# Designing a minibinder for a DUF6876 protein

A tryptophan sits on a helix of the target, a DUF6876 domain-containing protein from Lewinellaceae, at a site it shares with tyrosines, aspartates and several loops. Facing it is a helical minibinder of 74 residues.

Target sequence: MGHLKLDLQQFTGGTSTWWRNPLHRNFSYTDGVKYVAETVGAYWLIDYVFSSQYAAQLKDQPFQVWKWSANDGKGRFVVEDGNNEVIVTYNLEFTDFPDGEVTLWFTDRTLLLPNEY

Starting binder: SKRARHLLIRYKHLFDLLKKINVAEHKDELIKAIKKIKKEVKKMLKNSKDEEEKKLYKKAIKVLKKIIKFLKKQ

All structures and binding effects here are computed, and none has been checked by experiment. Each round applies swaps to the working design, the best so far, and is judged against it. Swapped residues belong to the binder, and the partners they touch belong to the target.

## The second helix and its surroundings

Binder Leu30, on the second helix, rests against target Tyr54, while Lys36 lies near the like charge of target Arg25. What does Leu30Trp + Lys36Glu do?

The pair is expected to hurt and is dropped. Trp30 reaches Leu23, Ser51 and Tyr54, but Glu36 finds no steady partner and binder Ile34 loses Leu23. The bulky ring may displace neighboring packing.

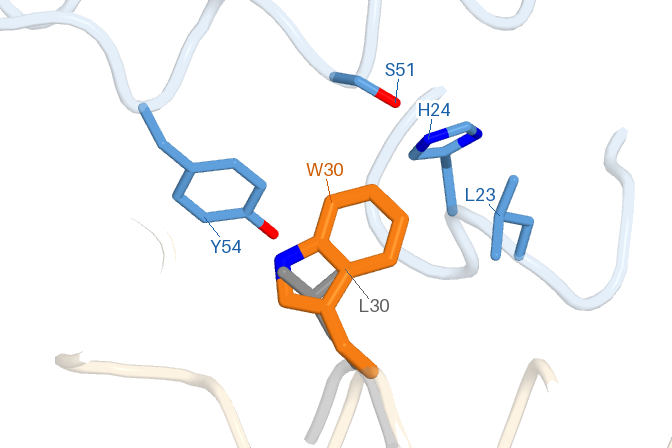
Leu30Trp near target Leu23, His24, Ser51 and Tyr54, with the old side chain gray, the new one orange and target residues blue. Throughout, dashed lines are the polar contacts of just the one model drawn; the discussion ignores those that don't recur across predictions.

Next to Leu30 and its contact with Tyr54, binder Glu29 only grazes the same ring. How does Glu29Val + Leu30Ile fare?

Predicted binding is about the same, so the working design stays. Val29 has no lasting contact, Ile30 keeps Tyr54, and binder Lys20 gains a hydrogen bond to Tyr48. Isoleucine seems to do leucine's job.

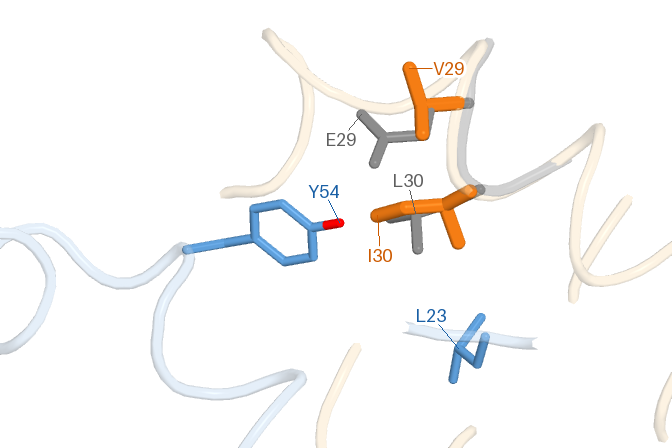
Leu30Ile + Glu29Val beside target Leu23 and Tyr54.

Binder Ala33 touches target Leu23, and one turn along, Lys36 still faces Arg25. What follows from Ala33Asn + Lys36Glu?

This variant is predicted to bind more tightly and becomes the working design. Asn33 keeps the Leu23 contact and hydrogen-bonds to its backbone, while Glu36 forms a salt bridge with Arg25. Trading repulsion for attraction plausibly helps, though Glu36 made no such bridge alongside Trp30 and the credit cannot be divided.

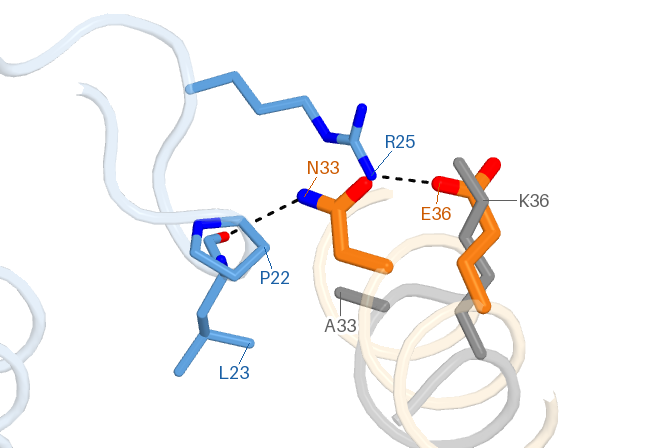
Ala33Asn + Lys36Glu with target Pro22, Leu23 and Arg25.

Binder Leu17, on the first helix, lies against Tyr48 and Ser51, and Leu30 now touches both Leu23 and Tyr54. What about Leu17Ala + Leu30Asn?

Predicted binding is weaker, and both leucines stay. Ala17 keeps only Tyr48, Asn30 loses its partners, and binder Asn33 gives up its backbone bond. New hydrogen bonds from binder Asp16 and Lys20 to Tyr48 apparently cannot repay the lost nonpolar packing.

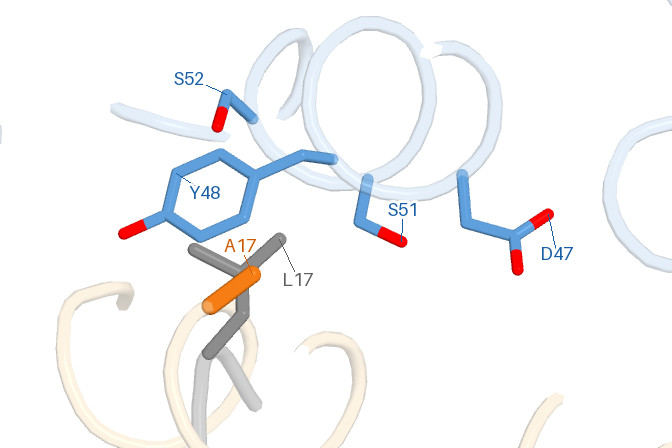
Leu17Ala near target Asp47, Tyr48, Ser51 and Ser52.

## The first helix and the surface around Trp44

Binder Arg10, on the first helix, lies along Tyr43, Trp44 and Asp47 and forms a salt bridge with that aspartate. Asn33 bonds to the Leu23 backbone. What happens with Arg10Leu + Asn33Phe?

The variant is expected to be a far weaker binder and is discarded. It has no reliable modeled placement, so contacts cannot explain the result. Both swaps remove polar groups, and either could be responsible.

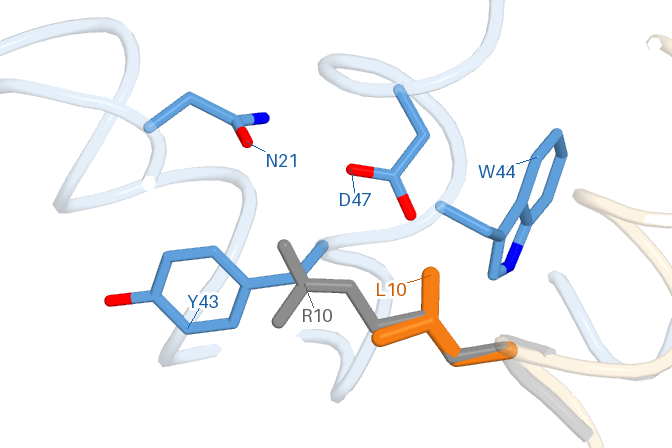
Arg10Leu, laid onto the earlier design's pose, near target Tyr43, Trp44 and Asp47.

On the same helix, His6 touches target Gly41 and Leu14 touches Leu23. How does His6Ser + Leu14Trp compare?

It is predicted to bind much worse and is not kept. Ser6 contacts nothing steadily. Trp14 meets Leu23 and His24 and hydrogen-bonds to Ser51, but binder Leu30 and Ile34 both lose Leu23. The large ring may wedge the second helix away.

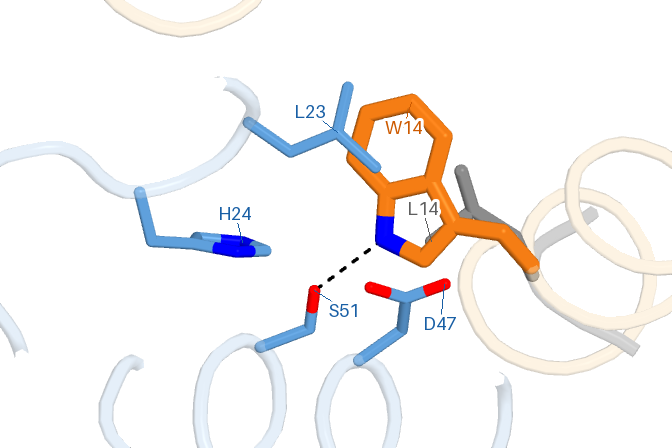
Leu14Trp among target Leu23, His24, Asp47 and Ser51.

Arg10 still holds its salt bridge to Asp47 and its contacts with Tyr43 and Trp44. What does Arg10Ile do by itself?

It is expected to help and joins the working design. Ile10 sits against Trp44, Asp47 and Tyr48, and the binder shifts. Binder Lys2 reaches Phe94 and Asp96, and Arg5 reaches Phe94, while binder His6, His13 and Leu17 leave Gly41, Trp44 and Tyr48, respectively. A compact nonpolar group seems to allow a fit worth more than the salt bridge. Phe33 thus becomes the likelier culprit in the Leu10 variant, although leucine and isoleucine differ in shape.

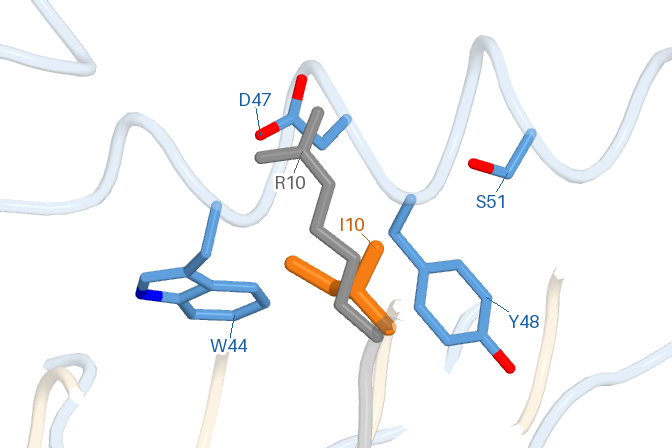
Arg10Ile near target Trp44, Asp47, Tyr48 and Ser51, with the old binder laid onto the new pose.

Ile10 now rests on Trp44, Asp47 and Tyr48, while Asn33 touches and hydrogen-bonds to both Arg25 and the Leu23 backbone. What comes of Ile10Phe + Asn33Lys?

The design is predicted to bind more weakly, so neither swap survives. Phe10 trades Tyr48 for Leu23, and Lys33 trades Arg25 for a hydrogen bond to Tyr54. The binder moves again, pulling its Lys2 and Arg5 off the Phe94 loop. Phenylalanine may be too large for the previous fit, and lysine may be unwelcome near Arg25.

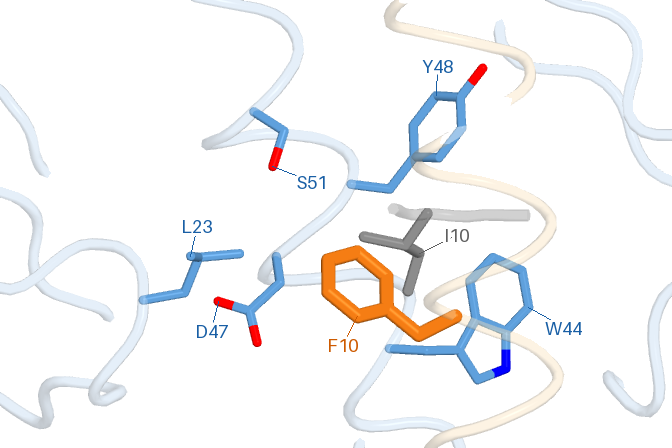
Ile10Phe among target Leu23, Trp44, Asp47, Tyr48 and Ser51.

Binder Lys19, late in the first helix, has no steady partner. Does Lys19Gln matter?

Predicted binding is essentially unchanged, and lysine stays. Gln19 makes no lasting contact either, which probably explains the indifference.

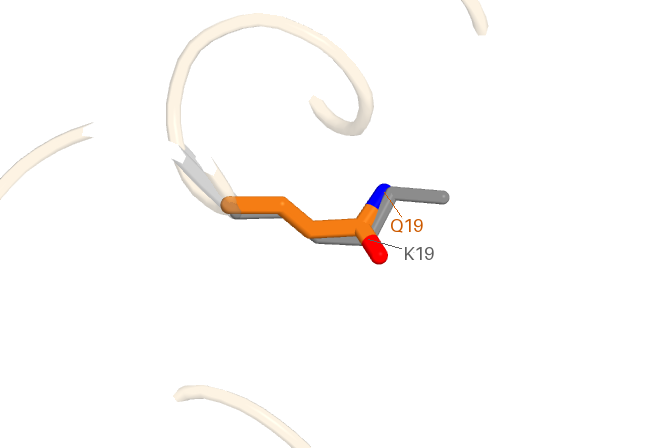
Lys19Gln, with no target residue close enough to be drawn.

## The connecting loop and the packing around Tyr54

In the loop between the binder's helices, Ala24 has no regular target contact and His26 leans on Tyr54. What is the effect of Ala24Lys + His26Gln?

Predicted binding is stronger, and both swaps carry forward. Lys24 has no partner, and Gln26 only brushes target Asn26 and Tyr54. Binder Leu14 loses Leu23 and His24, and binder Leu30 loosens from Tyr54. These contacts do not explain the gain.

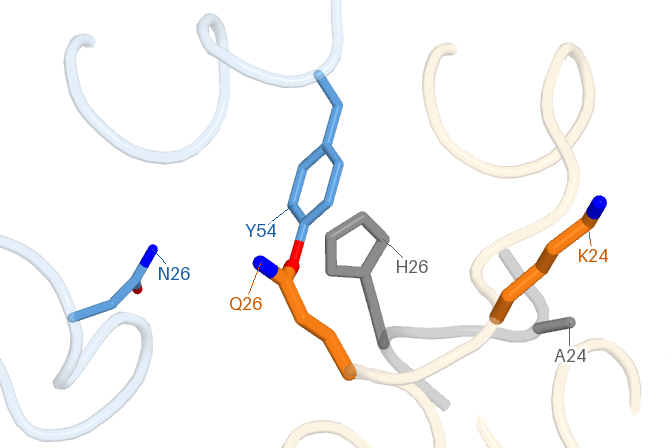
His26Gln + Ala24Lys near target Asn26 and Tyr54.

Ile10 still meets Trp44, Asp47 and Tyr48, but Leu30 now just skims Leu23 and Tyr54. Where does Ile10Arg + Leu30Trp lead?

It is expected to hurt badly and is set aside. Arg10 recovers the Asp47 salt bridge, and Trp30 spreads over Leu23, His24, Ser51 and Tyr54. Yet the binder shifts, and its Lys2 and Arg5 leave the Phe94 loop. As in the earlier rounds, arginine at 10 and bulk at 30 seem to favor a poorer fit despite their local contacts.

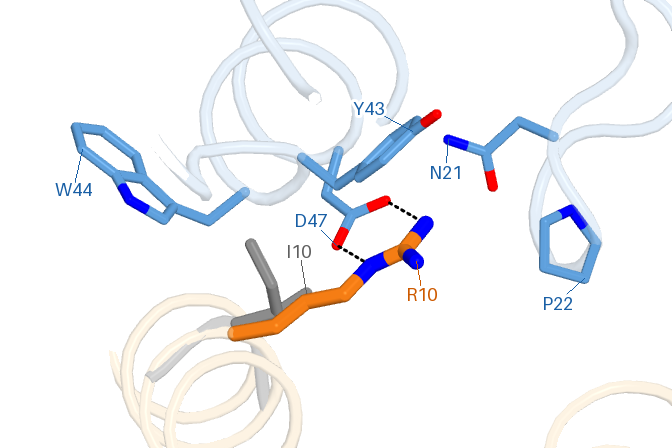
Ile10Arg near target Tyr43, Trp44 and Asp47, with the old binder laid onto the new pose.

Binder Leu14 now lies against Ser51 and Tyr54, with Leu30 still at the fringe of Leu23 and Tyr54. What does Leu14Gln + Leu30Gly bring?

This design is predicted to bind far more weakly and is rejected. Gln14 keeps only Tyr54, and Gly30 has no steady contact. Farther off, binder Lys2 and His6 lose Asp96, and His6 loses a hydrogen bond to Thr95. Removing both leucines may loosen the helical pair, especially since glycine tends to destabilize helices.

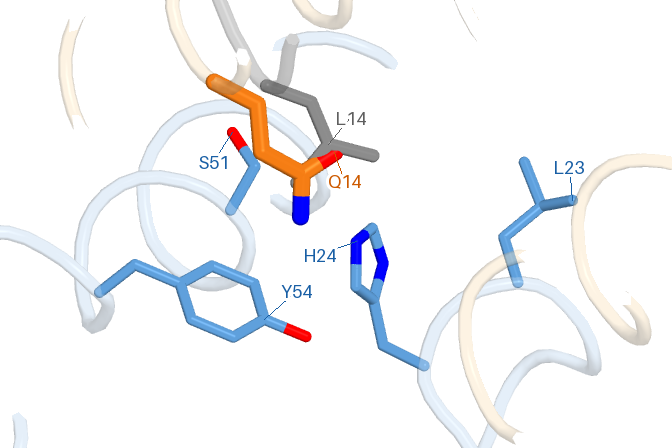
Leu14Gln near target Leu23, His24, Ser51 and Tyr54.

Binder Leu17 now touches Ser52 and Ala55, while Ile37, on the second helix, covers Pro22 and Leu23. How does Leu17Ala + Ile37Met turn out?

Predicted binding is much weaker, so the working design stands. Ala17 touches Tyr54 and Ala55, Met37 scarcely reaches Pro22 and Leu23, and binder His6 loses its bond to Thr95. Binder Leu30 regains Tyr54, but a smaller residue at 17 and a more flexible one at 37 probably fill their spaces less well.

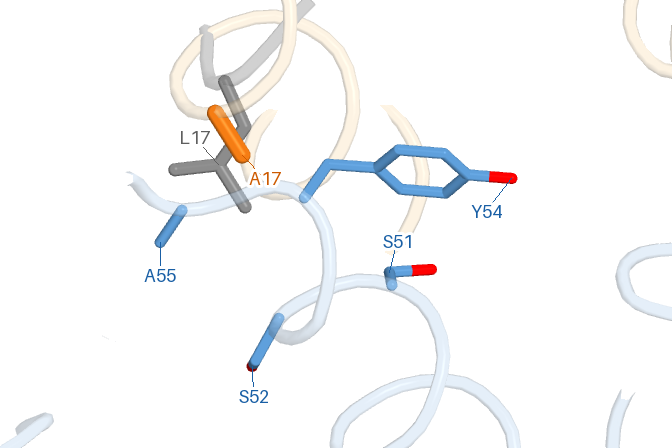
Leu17Ala beside target Ser51, Ser52, Tyr54 and Ala55.

## The target loop from Phe94 to Asp96

Near the binder's N-terminus, Lys2 touches Phe94 and Asp96. His6 lies against Trp44, Phe94, Thr95 and Asp96, with a hydrogen bond to Thr95. What does Lys2Asn + His6Tyr change?

The result is expected to be a stronger binder and becomes the working design. Both positions keep their partners. Asn2 adds a hydrogen bond to Asp96, and Tyr6 adds bonds to that residue's side chain and backbone. Binder Ile9 loses Phe94 and Ile10 loses Trp44, but the richer polar network plausibly outweighs this. Neither swap is tested alone.

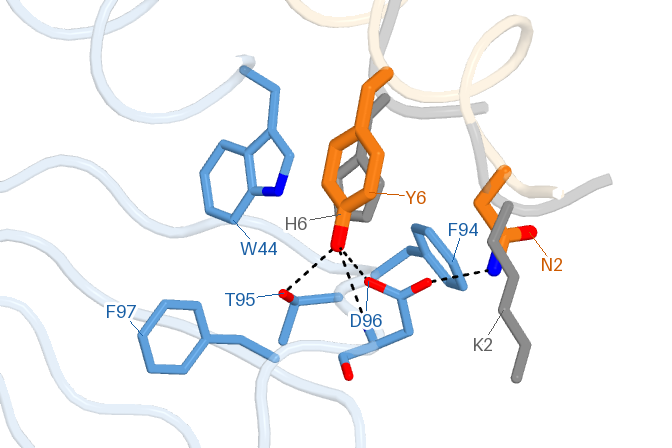
His6Tyr + Lys2Asn with target Trp44, Phe94, Thr95 and Asp96.

Tyr6 now spans Trp44 and the Phe94 loop, while Leu30 only brushes Leu23 and Tyr54. What is the verdict on Tyr6Gln + Leu30Tyr?

The variant is predicted to bind far worse and is dropped. Gln6 retains only Trp44. Tyr30 settles on Tyr54 and binder Ile10 regains Trp44, apparently to little avail. Glutamine can form hydrogen bonds, but it may lack the ring's reach and flat surface.

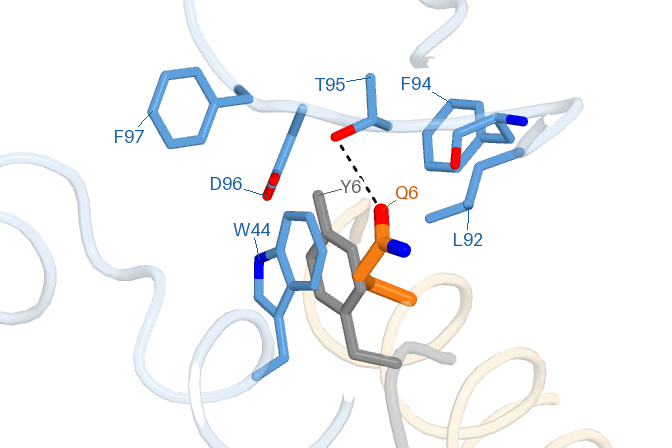
Tyr6Gln near target Trp44, Phe94, Thr95 and Asp96.

Tyr6 bonds to Thr95 and Asp96, and farther along the helix, His13 touches Tyr48 and Tyr90 and bonds to Ser52. What about Tyr6Leu + His13Ile?

These swaps are expected to hurt severely and are not adopted. The model finds no convincing placement, leaving no contacts to interpret. Both swaps remove a ring that forms hydrogen bonds, and either loss may matter.

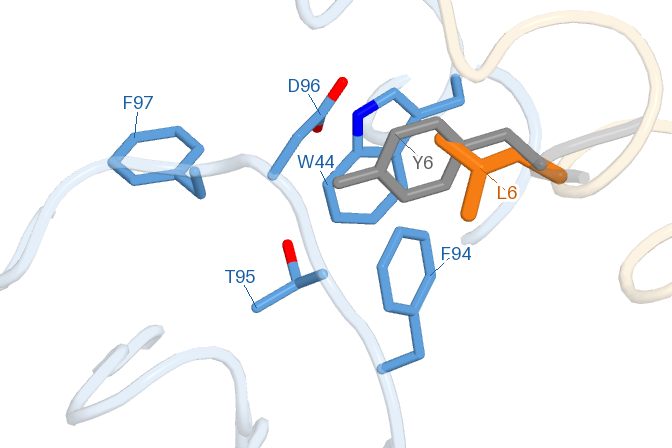
Tyr6Leu near target Trp44, Phe94, Thr95 and Asp96.

Binder Arg5 rests on Phe94, beside Tyr6 and its bonds to Thr95 and Asp96. How does Arg5Tyr + Tyr6Ile perform?

Predicted binding is far weaker, and the working design is unchanged. Tyr5 keeps Phe94, but Ile6 touches only Trp44. Binder Ile10 regains Trp44, and binder Leu14 regains Leu23 and His24. Losing the ring and hydroxyl at 6 is the likely cost, and a tyrosine next door does not appear to replace them.

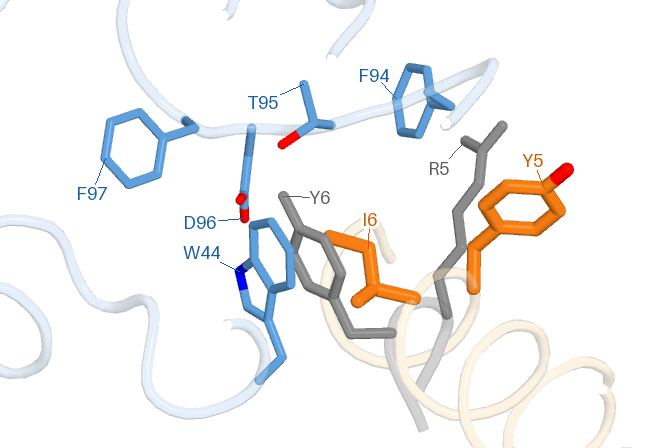
Tyr6Ile + Arg5Tyr near target Trp44, Phe94, Thr95 and Asp96.

## The whole interface

The best design carries Lys2Asn + His6Tyr + Arg10Ile + Ala24Lys + His26Gln + Ala33Asn + Lys36Glu. It is predicted to bind far better than the start, with a confidently modeled interface.

Best design: SNRARYLLIIYKHLFDLLKKINVKEQKDELIKNIKEIKKEVKKMLKNSKDEEEKKLYKKAIKVLKKIIKFLKKQ

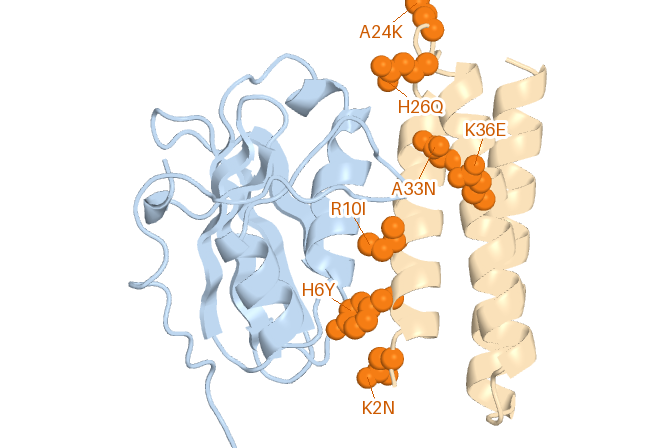
The whole final complex, with the target pale blue, the binder pale orange and side chains that differ from the start as orange spheres.

The predictions favor tyrosine at binder position 6, touching target Trp44 and Phe94 and hydrogen-bonding to Thr95 and Asp96, with binder Asn2 and Arg5 on the same loop. Every variant replacing that tyrosine is predicted to bind far worse, though each includes another swap. At position 10, compact isoleucine against target Asp47 and Tyr48 is preferred to arginine and its salt bridge, the only gain traced to a single swap.

Farther along, the models favor keeping binder His13 bonded to target Ser52, and leucines at 14, 17 and 18 over the patch from Ser51 to Ala55. On the second helix, they favor Asn33 and acidic Glu36 beside target Arg25, and Ile37 on target Pro22 and Leu23. Position 30 appears to suit a medium aliphatic side chain even when it hardly touches the target.

The predictions argue against large rings at 10, 14, 30 and 33, against shrinking the leucines or making them polar, and against positive charge near target Arg25, although this evidence comes from paired swaps. Extra local contacts seem to be a poor bargain when they pull the binder off the Phe94 loop.